Reading the interface between a minibinder and a DjlA domain protein

The surface covered by this binder was made of several helical stretches and their neighbouring loops, with many acidic side chains scattered among alanines, tyrosines and small polar residues. It belonged to a bacterial co-chaperone DjlA N-terminal domain-containing protein, and the binder was a helical miniprotein of 88 residues. Every structure and effect on binding described here was predicted by computation, not measured.

Target sequence: MGLLSMFRSDKPAKKASDDVLLLHTMLLMAGADGYLDQAEVETVEAYFTQLPEFEGKAFQDIYGEAKKLVARFPNLRESVKALSGLSNEKVRKKAFVLAADLAMASGDVDENEDELLTAMQRILEIDDGTAQKVLEVLSMKYAR

Starting binder sequence: SLSDEERLEIMLAEQARNAYREFGSGDPERLKKHIRKTFKRMARAKGFSDEAIDRVLARFDRAYDEVVAAGIADPAEGGERLYDLIRQ

Each design was made from, and compared with, the best one so far, called the working design. Mutations always refer to the binder.

The first design combined His34Tyr and Arg41Tyr in helix 2, and seemed to diminish predicted affinity greatly. His34 had hydrogen-bonded to the target's Asp33 and Asp37, while Arg41 had formed a salt bridge with target Glu113 and a hydrogen bond to the backbone of Leu102. The variant could not be placed reliably on the target. Bulky, neutral tyrosines may have suited neither site, but their effects could not be separated.

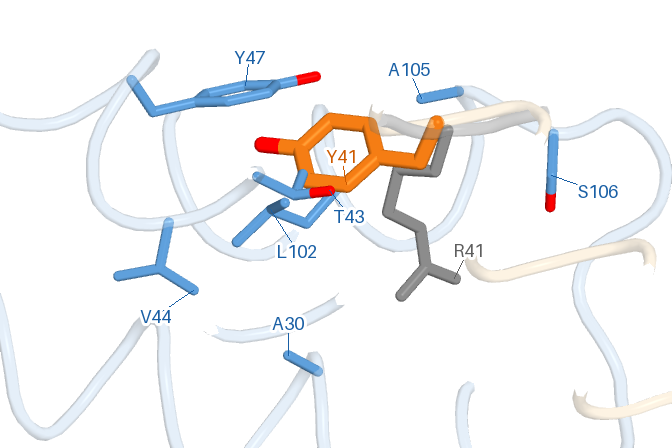
Arg41Tyr laid onto the earlier design's pose, with the old side chain gray, the new one orange, and target residues including Thr43, Tyr47 and Leu102 blue. Each close-up shows one of several predicted models, with close polar atoms joined by dashes; the text counts only contacts that most of the models share.

With Gln15Met and Lys37Leu, the complex was predicted to be far less stable. Gln15, in helix 1, had rested against target Ala39. Lys37, in helix 2, had paired with the target's Glu113 and hydrogen-bonded to Ser106 and the backbone of Asp108. Leucine can make none of those polar interactions, a plausible reason why no dependable binding arrangement emerged, although the methionine may have contributed.

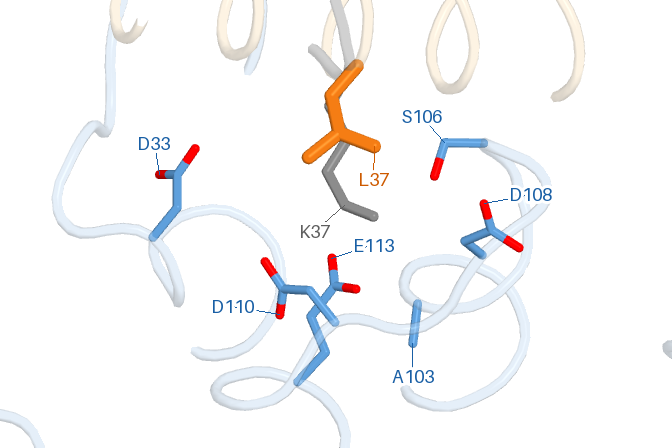
Lys37Leu with target Ser106, Asp108, Asp110 and Glu113.

Introducing His34Leu alone sharply lowered predicted binding and left the binder's position uncertain. Besides its hydrogen bonds, the histidine had lain against the target's Tyr35, Asp37 and Glu40. Leucine is of broadly similar size but offers a carboxylate nothing in exchange for displaced water, so the polarity of the ring probably mattered.

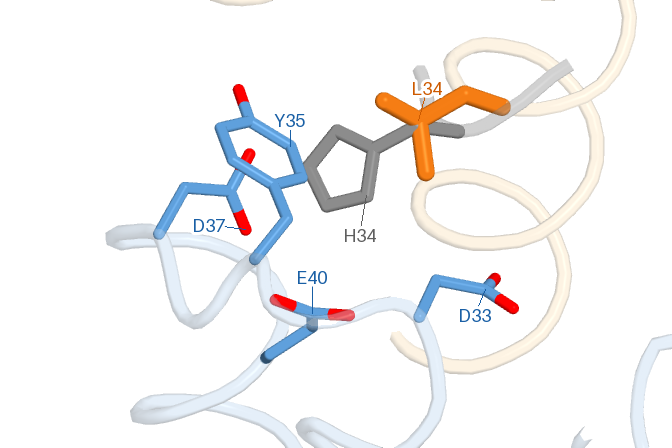
His34Leu with target Asp33, Tyr35, Asp37 and Glu40.

For Arg41Asp, the affinity prediction was a decline from the working design, with no well-defined complex. Arginine had stretched along the target's Leu102 and Ala105 while presenting a positive charge to Glu113. Aspartate is much shorter and negatively charged, so it presumably gave up both the packing and the attraction.

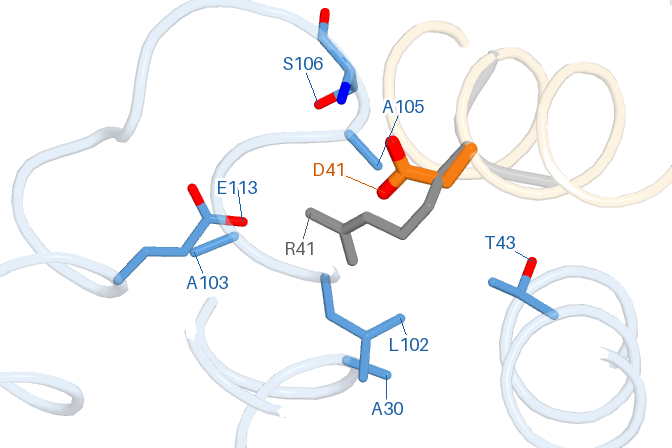
Arg41Asp laid onto the earlier design's pose, with target Leu102, Ala105 and Glu113.

Ala19Ile seemed to leave computed affinity intact. The alanine, in helix 1, had only grazed target Asp37. The larger isoleucine packed against it, and binder Leu31 gained contact with target Tyr35. Hydrocarbon laid against a charged loop residue may be worth little, and the mutation was not kept.

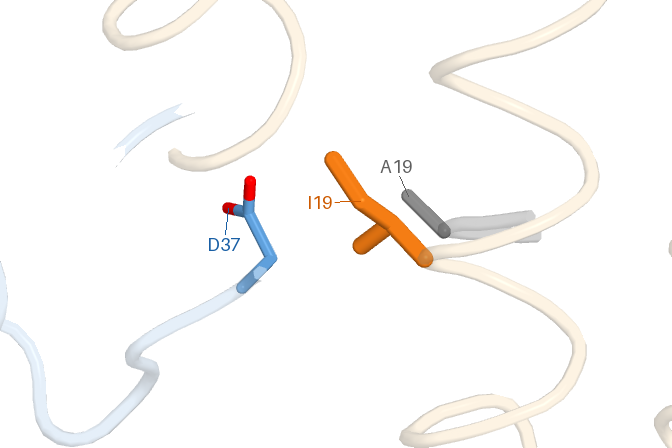
Ala19Ile with target Asp37.

When the binder acquired Lys40Tyr and Arg44Glu, the modelled complex became less stable. Both original helix 2 residues had sat near the target's Arg144, so removing their positive charges might have relieved repulsion. However, Lys40 had also leaned on target Ser106, and Arg44 had hydrogen-bonded to the backbone of target Ala105. Losing these contacts may have outweighed any relief, though without a trustworthy structure the cause stayed open.

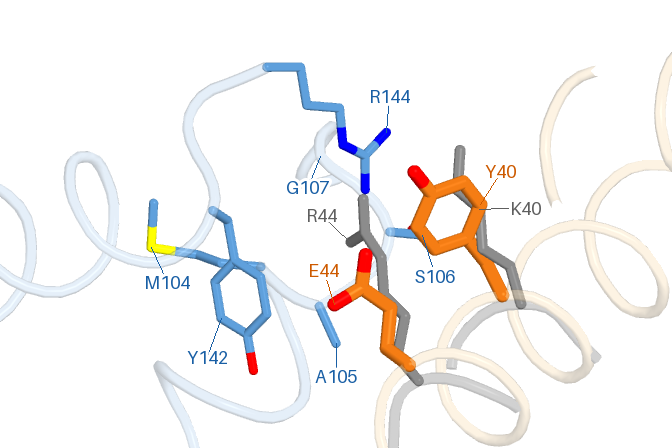
Lys40Tyr and Arg44Glu with target Ala105, Ser106, Tyr142 and Arg144.

Introducing Arg81Leu left predicted binding about where it was. Neither side chain at this helix 4 position made lasting contact with the target, which fitted the lack of effect. The starting sequence remained the working design.

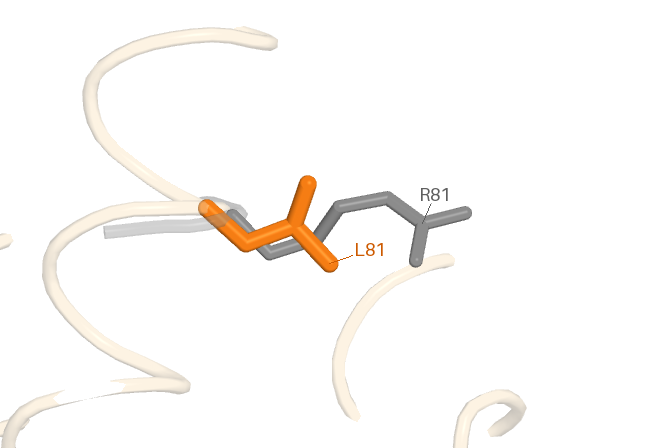
Arg81Leu, with no target residue near enough to be drawn.

The prediction for Arg41Leu was a drop in affinity from the working design, again without a reliable placement. Leucine could in principle have imitated the arginine's nonpolar packing on target Leu102 and Ala105, but not its backbone hydrogen bond or its salt bridge to Glu113. The result suggested that hydrocarbon alone was not enough here.

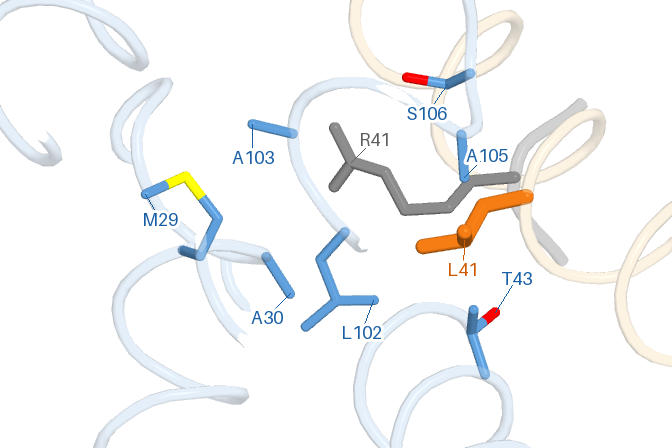
Arg41Leu with target Ala30, Thr43, Leu102 and Ala105.

Lys40His together with Met42Arg appeared to enhance predicted affinity. In helix 2, Met42 had touched target Ala39, whereas Arg42 formed a salt bridge with target Glu42. His40 only brushed the target's Ala105, Ser106 and Arg144, and, being mostly neutral, no longer set a like charge beside that arginine. Elsewhere, binder Arg44 settled against target Tyr142 and binder Asp54 paired with Arg144. Better charge matching was a reasonable explanation, though neither mutation was made alone. Both were carried into the new working design.

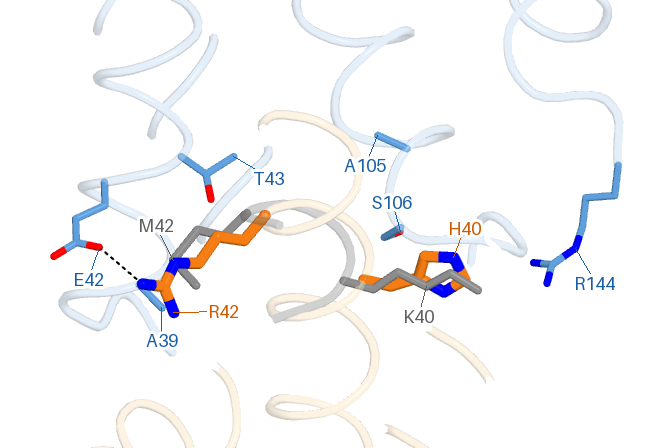
Lys40His and Met42Arg with target Ala39, Glu42, Ser106 and Arg144.

With Arg41Glu added to this background, the complex was expected to be less stable, and no convincing pose was found. Arg41 had been packing on the target's Thr43 as well as Leu102 and Ala105. Glutamate reaches further than aspartate, but it cannot donate the hydrogen bond to the Leu102 backbone, and it would probably have repelled Glu113.

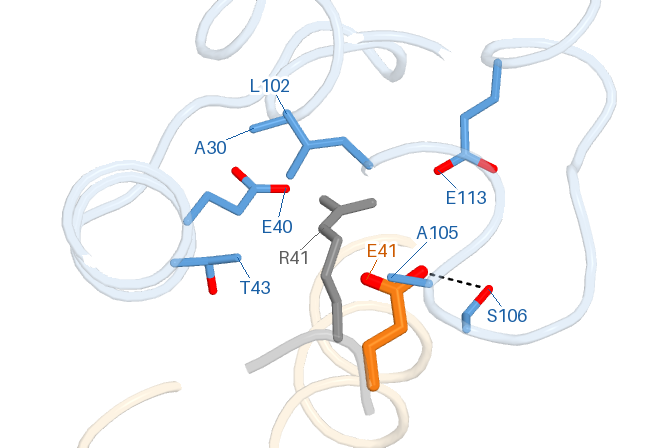
Arg41Glu with target Glu40, Thr43, Leu102 and Glu113.

Introducing Arg41Asp into the same background also lowered predicted binding, this time with a structure that could be interpreted. The aspartate lay against target Ser106 and hydrogen-bonded to its backbone, but put a negative charge close to Glu113. The disturbance spread, as binder Lys37 lost its salt bridge to target Asp110 and binder Asp54 lost its own to Arg144. New contacts from the binder's His34 and Thr38 apparently did not compensate, and Arg41 stayed.

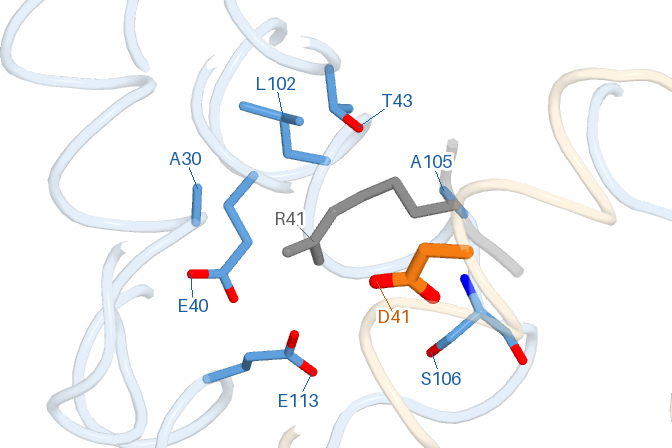
Arg41Asp with target Leu102, Ser106 and Glu113.

Phe23His seemed to improve modelled affinity. The histidine, in helix 1, packed on target Tyr35 as the phenylalanine had, while bringing a polar ring to an acidic loop. Further away, binder Lys33 gained a salt bridge to target Asp110, and binder Arg42 lost its bridge to Glu42. The local contacts did not explain the gain by themselves, but His23 joined the working design.

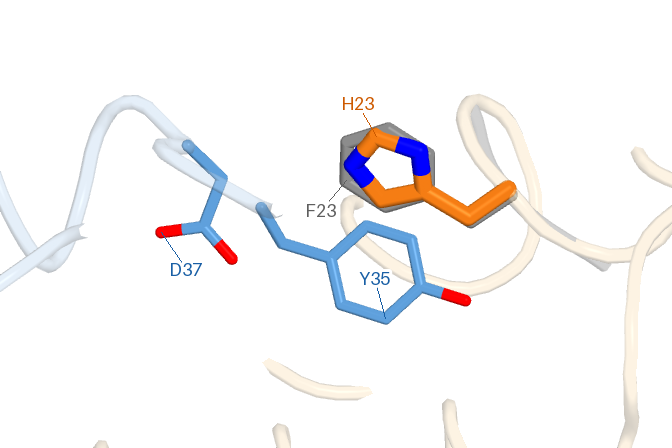
Phe23His with target Tyr35 and Asp37.

Once the binder carried His23Gln and Ile86Leu, the complex was predicted to be less stable. Gln23 still touched target Tyr35, but binder Arg30 lost its hydrogen bond to the backbone of target Asp33, even as Arg41 gained a salt bridge to target Glu40. A flat ring may suit the tyrosine better than a flexible amide. Position 86, in helix 4, had no persistent target contact before or after, although an effect through the binder's fold could not be excluded. Neither mutation was kept.

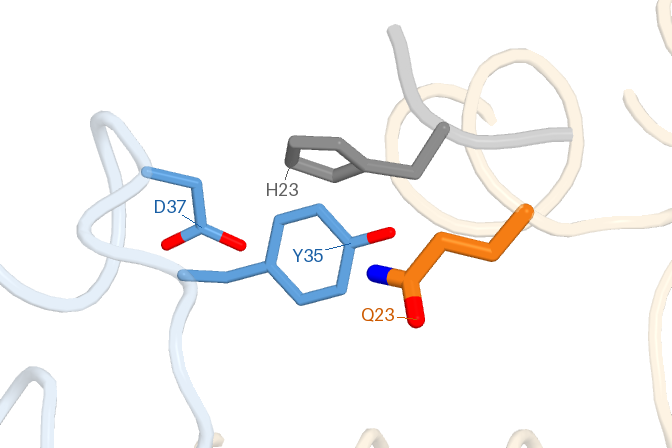
His23Gln with target Tyr35 and Asp37.

Introducing Thr38Ser raised predicted binding by a large margin. The threonine, in helix 2, had simply rested against target Glu40, whereas the serine hydrogen-bonded to it. Both carry a hydroxyl, and shedding the methyl group may have let that hydroxyl turn toward the carboxylate. The adjacent target loop was also engaged differently: Tyr35 gained a hydrogen bond from binder Arg30 and packing from Leu31, while Asp37 gained contact with binder His23 and lost its hydrogen bond to His34. Ser38 was carried forward.

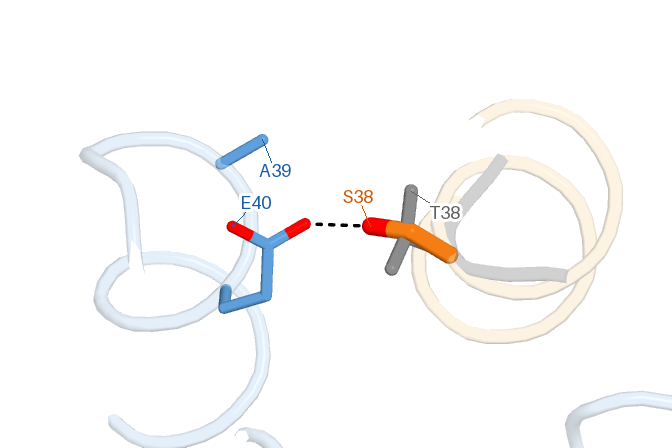
Thr38Ser with target Ala39 and Glu40.

For Arg42Glu, computed affinity fell below that of the working design, in which Arg42 lay on target Ala39 and was once more paired with target Glu42. The mutation replaced this pairing with neighbouring negative charges, and binder His34 lost its hold on target Glu40. Repulsion was a likely cause of the decline.

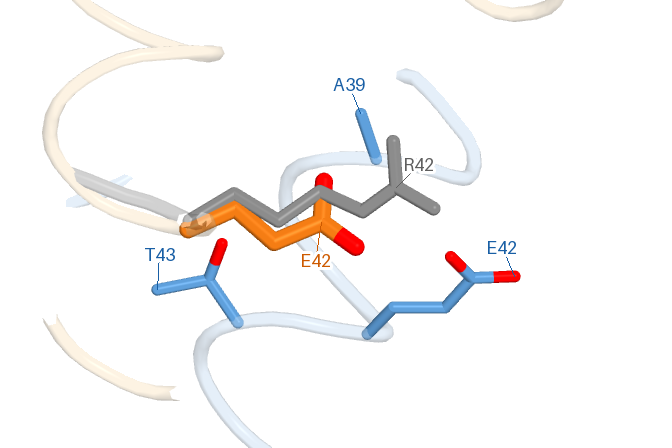
Arg42Glu with target Ala39, Glu42 and Thr43.

Ala19Ser with Lys37Arg seemed to leave predicted affinity unchanged. Ser19, like alanine, scarcely reached target Asp37. Arg37 reproduced the lysine's hydrogen bonds to the target's Ser106 and Asp108 backbone, along with its salt bridges to Asp110 and Glu113. Either long, positive side chain apparently served, and the working design was left as it was.

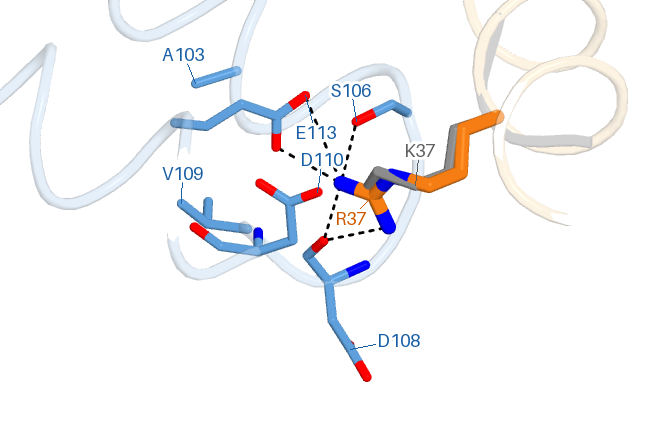
Lys37Arg with target Ser106, Asp108, Asp110 and Glu113.

With Arg44Lys, the modelled complex was about as stable as before. Lysine kept the contact with target Tyr142 but gave up the hydrogen bonds to the backbone of Met104 and Ala105. It also no longer sat close to target Arg144, and binder His40 came to rest on target Ser106. These losses and gains may have cancelled, and Arg44 was retained.

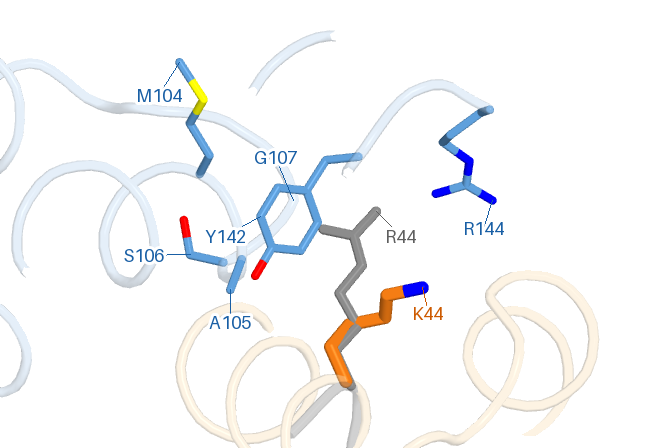
Arg44Lys with target Met104, Ala105, Tyr142 and Arg144.

Introducing Arg42Leu left predicted binding essentially intact, and it was not adopted. Leucine traded the salt bridge for packing against the target's Glu42 and Thr43, so a positive charge was apparently optional here. Binder His34 lost its contacts with target Glu40, just as it had with Arg42Glu, which pointed to the negative charge as the reason for that earlier decline.

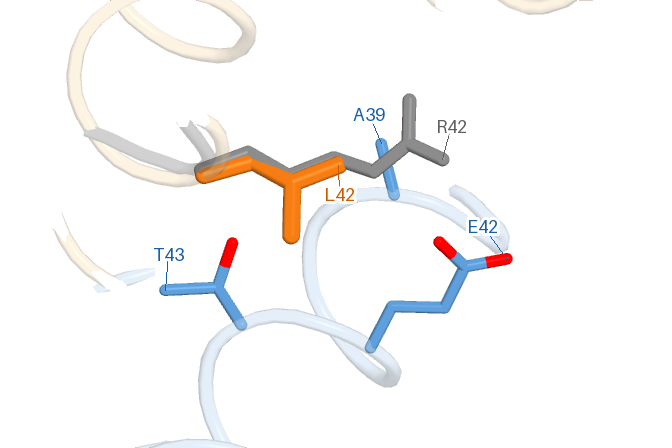
Arg42Leu with target Ala39, Glu42 and Thr43.

The best design overall carried Phe23His, Thr38Ser, Lys40His and Met42Arg. It was predicted to bind far better than the starting design, with a confidently modelled interface.

Its sequence: SLSDEERLEIMLAEQARNAYREHGSGDPERLKKHIRKSFHRRARAKGFSDEAIDRVLARFDRAYDEVVAAGIADPAEGGERLYDLIRQ

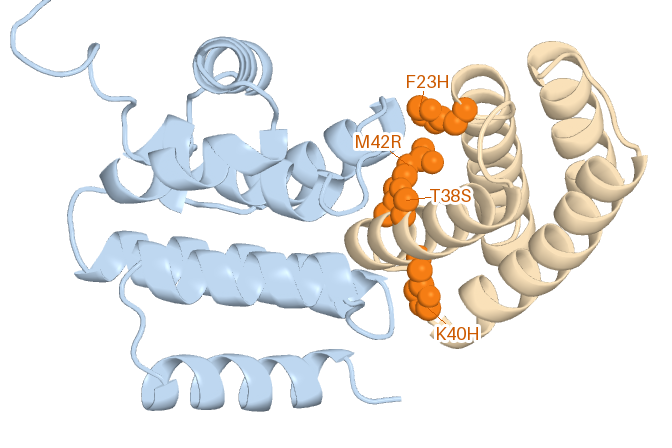
The whole final complex, with the target pale blue, the binder pale orange and the side chains that differ from the start as orange spheres.

The predictions favored an interface carried by helix 2, with long, positive side chains facing the target's Asp110 and Glu113. Binder position 37 accepted lysine or arginine, while at position 41 arginine outperformed every replacement tried, probably because it combined charge, packing and a backbone hydrogen bond. Along the target's stretch from Asp33 to Glu40, they favored compact hydrogen-bonding residues: histidine at binder positions 23 and 34 and serine at 38, with Arg30 and Leu31 helping to cover target Tyr35.

Elsewhere the predictions allowed more freedom, accepting arginine or leucine at binder position 42 and arginine or lysine at 44. Binder Asp50 and Asp54 complemented the target's Arg144, and histidine at 40 was favored in company with Arg42. The things to avoid were acidic residues at 41 or 42, leucine at 34 or 41, and, on the weaker evidence of paired mutations, tyrosine at 34, 40 or 41, glutamine at 23, leucine at 37 and glutamate at 44.